# Side-chain replacements in a minibinder against the antitoxin SocA-like Panacea domain-containing protein

The starting design is a helical minibinder of 82 residues that rests mainly through its third helix on the target, the antitoxin SocA-like Panacea domain-containing protein.

Target sequence: MARIFEVAKYITERTGEVSAMKLQKLMYYAQAWSLVWEEEPLFPEDFQAWANGPVIPTLYARHRGMFKVSSSLFDDADSESLTQAERGNVDKVLAFYGDKTAQWLSNLTHQENPWLEARQGLPVGASSEAIIPQAALHEYYSSL

Starting design: MEELKEFFYKKARKYLRQKGKFSEEQIEKAAKKGWKSFLKKINVSEDSEEELKELANEFAGMVAEIFDKDDPEEVLKNDEDF

Along helix 3, binder L55, E58, F59 and M62 gather around target F67, while binder G61 and E65 hydrogen-bond to target N52. Further along, binder K69 and D70 form salt bridges with target E129 and R64, respectively. All structures and binding effects here are computed, and none is measured.

Each mutant is built on the running best, initially the starting design, and compared with it.

## D70→E

Q: Binder D70, in a loop, packs against target R64 and pairs with its charge. Is the D70→E version predicted to bind better than the running best?

A: No, they are predicted to be on par, and D70 stays. E70 keeps the salt bridge and adds a hydrogen bond to target Y60, so either acid seems to serve.

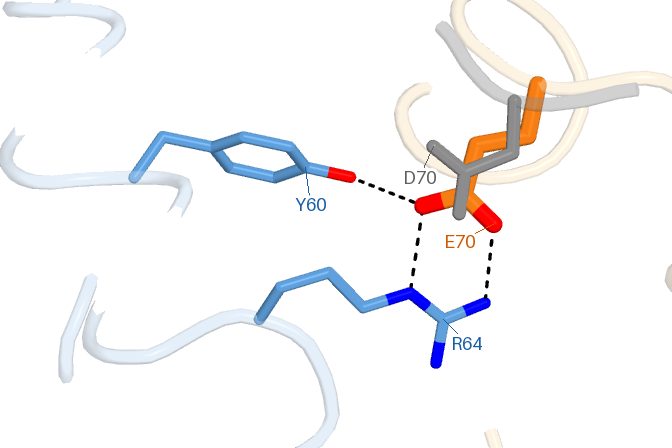
D70→E beside target Y60 and R64, with the old side chain gray, the new one orange and target residues blue. Each close-up shows one of several predicted models, with close polar atoms joined by dashes; only those that persist from model to model count as bonds in the text.

## D70→V + F82→N

Q: Binder D70 pairs with target R64, and the binder's last residue, F82, grazes target G65. Does D70→V + F82→N impair predicted binding?

A: Yes, predicted binding is severely impaired, and no reliable pose emerges. Valine cannot form the salt bridge, a plausible cause, though N82 may contribute.

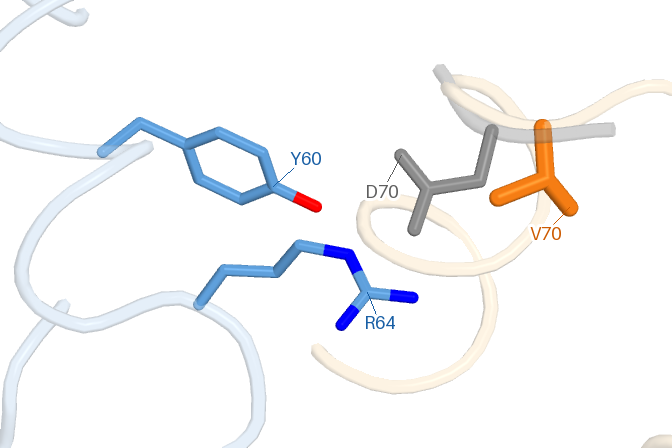
D70→V overlaid on the earlier pose, near target Y60 and R64.

## K69→E + V75→L

Q: Binder K69 lies against target W50, hydrogen-bonds to the S128 backbone and pairs with E129. Binder V75, in helix 4, has no lasting target contact. Suppose K69→E + V75→L were present: would the modelled binder be poorer?

A: Yes, a far poorer one is predicted, with no dependable placement. Glutamate probably repels target E129, but the two replacements are not tested separately.

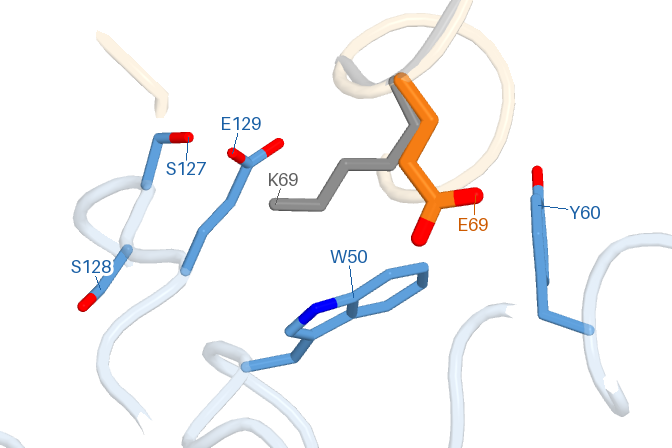
K69→E overlaid on the earlier pose, near target W50, S128 and E129.

## N57→A + K69→V

Q: In helix 3, binder N57 brushes target Q103, while binder K69 engages target W50, S128 and E129. Is the N57→A + K69→V version expected to bind better?

A: No, it is expected to be a poorer binder. A57 still brushes target Q103, and V69 meets target W50 and Y60. That packing may not make up for lysine's lost hydrogen bond and salt bridge.

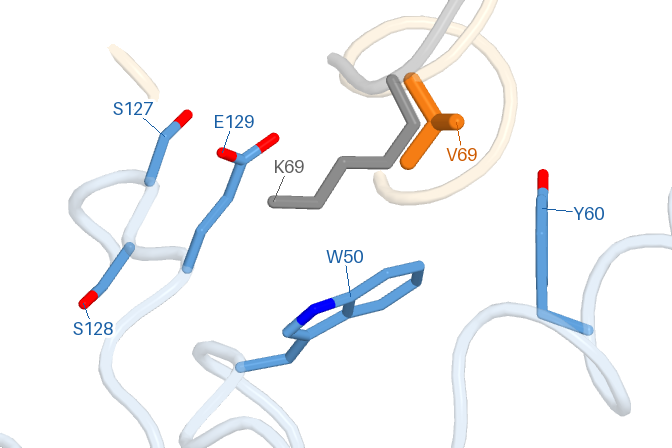
K69→V with target W50, Y60, S128 and E129.

## F59→L + E65→N

Q: Binder F59 touches target F67, and binder E65 hydrogen-bonds to the side chain and backbone of target N52. Does F59→L + E65→N impair computed binding?

A: Yes, computed binding falls sharply, and the pose is uncertain. Shrinking both residues may loosen helix 3 in two places, though their shares are unknown.

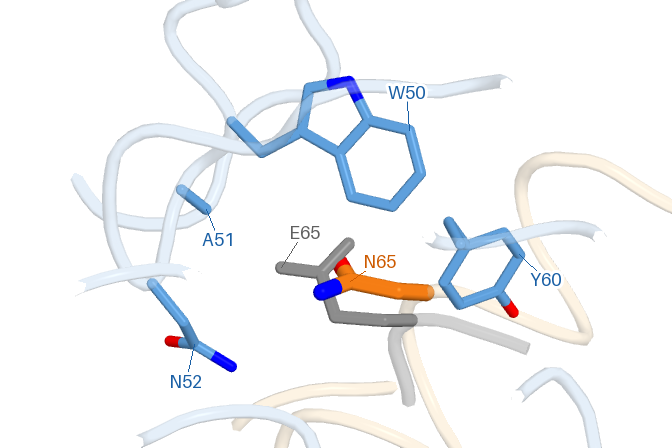
E65→N with target W50, A51, N52 and Y60.

## F59→V

Q: Binder F59 sets its ring against target F67. Suppose F59→V alone were present: would predicted binding be poorer?

A: Yes, it is predicted to be poorer. V59 still reaches target F67, but binder L55 and E58 lose touch with it, even as contacts form elsewhere. The larger ring probably helps organize this cluster.

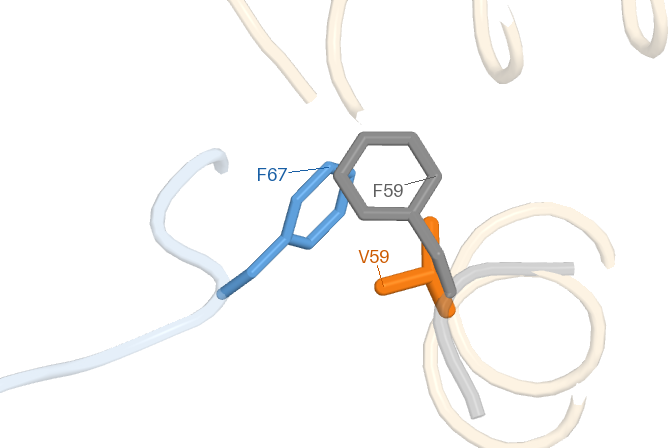
F59→V with target F67.

## E65→W + K69→M

Q: Binder E65 bonds to target N52, and binder K69 to target S128 and E129. Is the E65→W + K69→M version a better binder in the model?

A: No, it is modelled as much poorer, without a trustworthy pose. Two largely nonpolar side chains likely sacrifice these polar interactions, and tryptophan may also crowd the site.

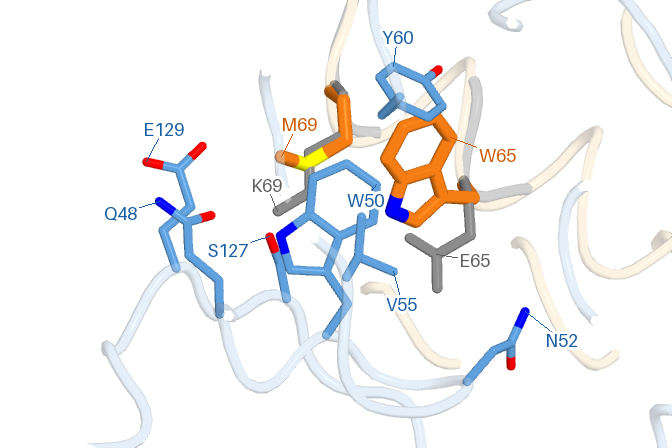
E65→W + K69→M overlaid on the earlier pose, near target W50, N52, Y60 and E129.

## K69→L + D70→E

Q: Binder K69 and D70 pair with target E129 and R64. Does K69→L + D70→E impair predicted binding?

A: Yes, the predicted loss is large, and the binder cannot be placed with confidence. Since D70→E alone is tolerated, suspicion falls on leucine, which lacks lysine's charged tip.

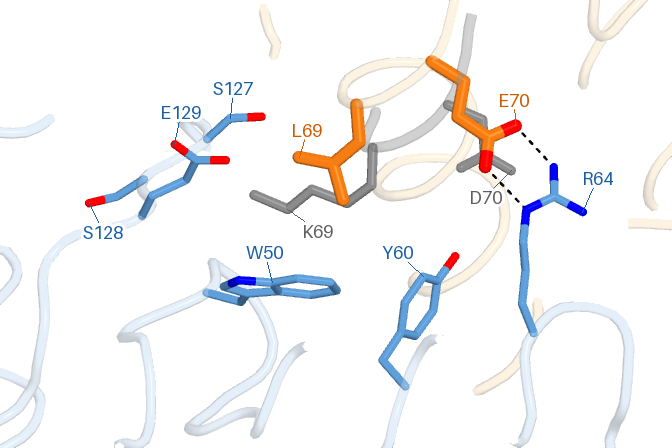
K69→L + D70→E with target W50, Y60, R64 and E129.

## D70→E + F82→Y

Q: Binder D70 pairs with target R64, and binder F82 skims target G65. With D70→E + F82→Y, would the modelled binder be poorer?

A: Yes, a poorer one is predicted. E70 keeps the salt bridge and Y82 makes a backbone hydrogen bond with target R64. However, binder G61 and E65 lose backbone hydrogen bonds with target N52, and binder M62 leaves target F67. Given that D70→E alone is neutral, tyrosine may be shifting helix 3.

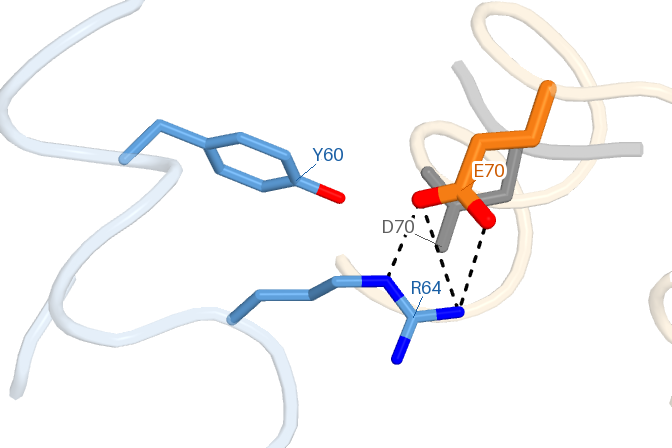
D70→E with target Y60 and R64.

## D81→L

Q: Binder D81, in the C-terminal loop, makes no consistent target contact. Is the D81→L version predicted to bind better?

A: Yes, it is predicted to be far better and becomes the running best. L81 packs against target R64 and G65, and binder F82 settles onto G65. Leucine probably anchors the tail by covering the hydrocarbon stretch of arginine and the neighboring backbone.

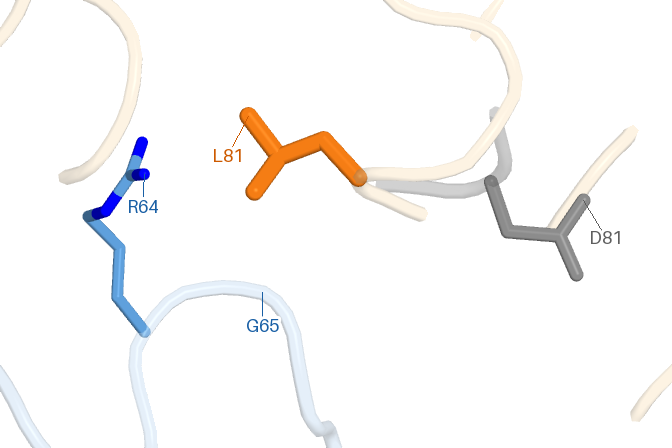
D81→L with target R64 and G65, the earlier binder overlaid on the mutant's pose.

## Q18→M + L55→F

Q: Binder Q18, in helix 1, rests on target V124 and G125, and binder L55 on target F67. Does Q18→M + L55→F impair computed binding?

A: Yes, computed binding is impaired. Both new residues keep the same partners, so the contacts do not explain the decline.

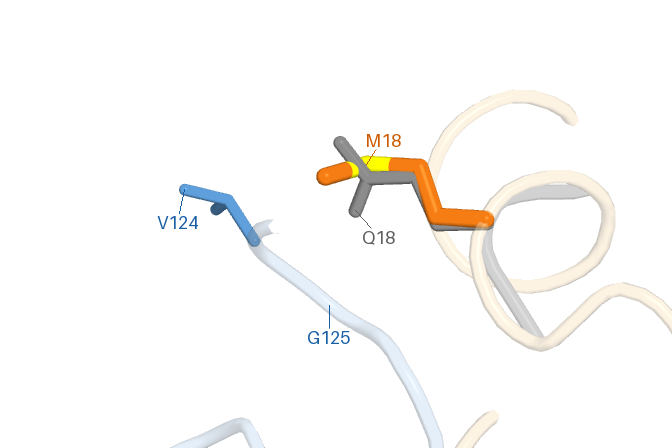
Q18→M with target V124 and G125.

## E58→D

Q: Binder E58 hydrogen-bonds to target S19 and lies against M21, F67 and A102. Suppose E58→D were present: would predicted binding be poorer?

A: Yes, it is predicted to be far poorer. Of those target partners, D58 retains only F67. The charge is unchanged but the side chain is one carbon shorter, so reach appears to be what matters.

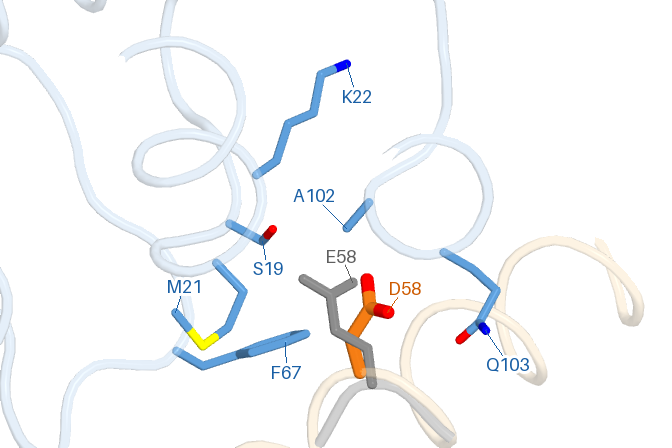
E58→D with target S19, M21, F67 and A102.

## K19→Q + F82→L

Q: Binder K19, in helix 1, lightly touches target A51, G125 and S127, while binder F82 rests on target G65. Is the K19→Q + F82→L version expected to bind better?

A: Yes, it is expected to be the better binder, and both replacements join the running best. Q19 only grazes the target, and L82 has no stable contact. Elsewhere, binder K41 hydrogen-bonds to the target G65 backbone, binder I42 meets target F67, and binder E65 shifts its packing from target N52 to W50. The benefit may be indirect, and neither replacement can claim it alone.

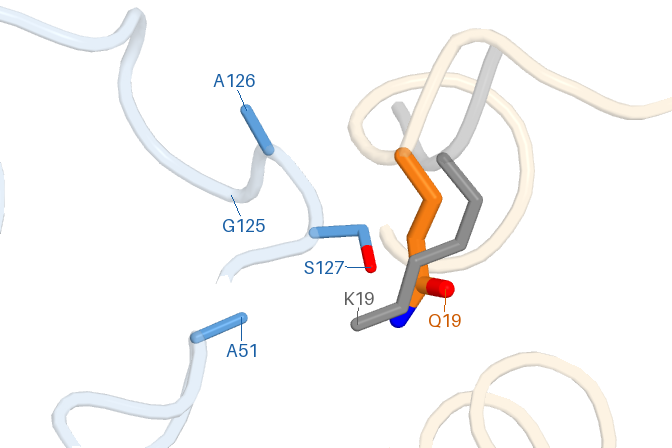
K19→Q with target A51, G125, A126 and S127.

## D47→Y + G61→M

Q: Binder loop residue D47 has no regular target partner, and binder G61 makes a backbone hydrogen bond to target N52. Does D47→Y + G61→M impair predicted binding?

A: No, it improves predicted binding, and both replacements are carried forward. M61 keeps that bond and nestles against target M21, N52 and Q103, while Y47 gains no partner. Methionine plausibly fills space that glycine leaves empty, although no mutant isolates its effect.

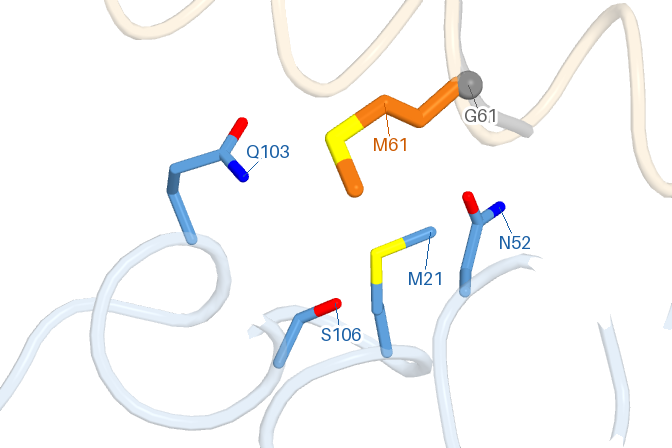
G61→M with target M21, N52, Q103 and S106.

## Q18→L + Q19→Y

Q: Binder Q18 touches target G125, and binder Q19 skims target G125, A126 and S127. With Q18→L + Q19→Y, would the modelled binder be poorer?

A: No, it is modelled as about equally good, and the running best stands. L18 stays on target G125, and Y19 packs against target A51, A126 and S127. Binder E65 loses contact with target Y60, which may offset the added packing.

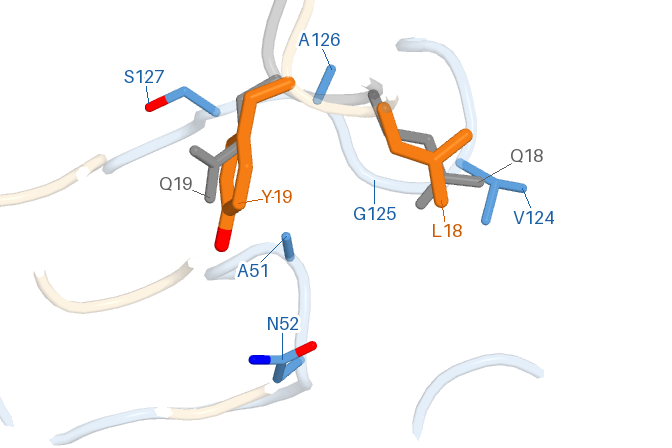
Q18→L + Q19→Y with target A51, G125, A126 and S127.

## N57→T + M61→H

Q: Binder N57 now hydrogen-bonds to target Q103, and binder M61 touches target M21, N52 and Q103. Is the N57→T + M61→H version predicted to bind better?

A: No, the predictions are on par, so neither replacement is kept. T57 leans on target Q103, while H61 hydrogen-bonds to it and still touches target M21 and N52. The two positions seem to trade roles.

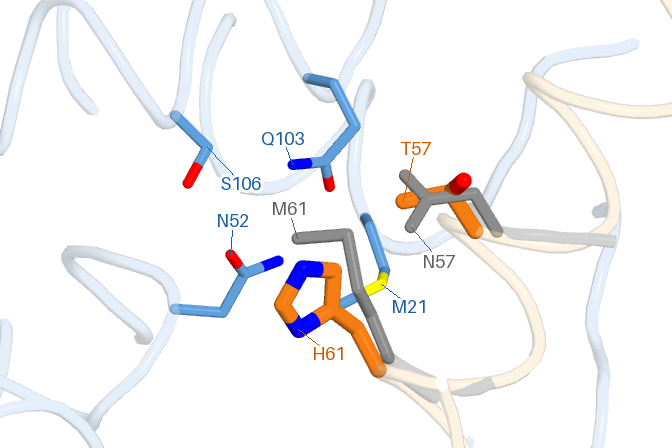
N57→T + M61→H with target M21, N52 and Q103.

## F59→I + K69→F

Q: Binder F59 contacts target F67, while binder K69 lies against target W50 and Y60 and bonds to S128 and E129. Does F59→I + K69→F impair computed binding?

A: Yes, computed binding is greatly impaired. F69 keeps the packing but loses both polar links. I59 still touches target F67, but binder L55 and E58 lose it, as with F59→V. Both replacements probably contribute.

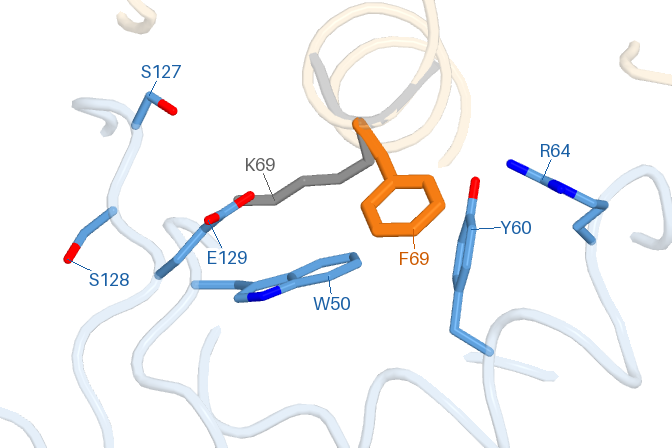
K69→F with target W50, Y60, S128 and E129.

## The resulting design

The overall best carries K19→Q + D47→Y + G61→M + D81→L + F82→L. It is predicted to bind far better than the start, with a confidently modelled interface.

Final sequence: MEELKEFFYKKARKYLRQQGKFSEEQIEKAAKKGWKSFLKKINVSEYSEEELKELANEFAMMVAEIFDKDDPEEVLKNDELL

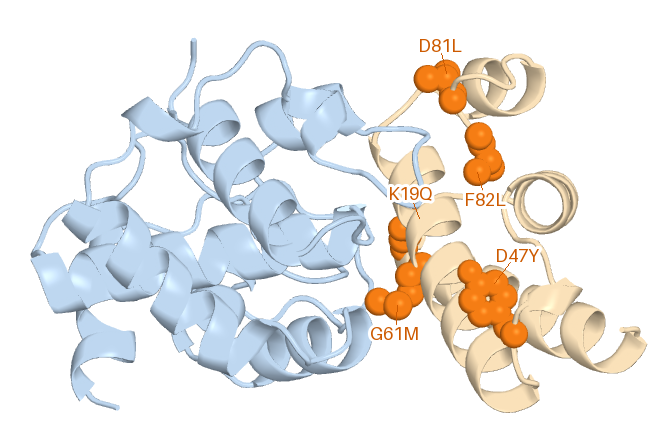
The final complex, with the target pale blue, the binder pale orange and side chains that differ from the start as orange spheres.

## What this target wants from a binder

The predictions favor an interface carried by binder helix 3. Glutamate at 58 reaches target S19, and phenylalanine at 59 supports the cluster around target F67. Lysine at 69 suits a mixed site, laying its hydrocarbon stem against target W50 and Y60 and its charge near E129. At binder position 61, methionine or histidine can cover target M21 and N52, though each is tested only in a pair.

Around target R64, the predictions favor an acid at binder position 70 and leucine at 81, the clearest single gain.

They disfavor shortening binder E58 or shrinking F59. On evidence from paired replacements, they also disfavor removing the charge at binder positions 65, 69 or 70. New contacts appear most useful when they leave the main anchors in place.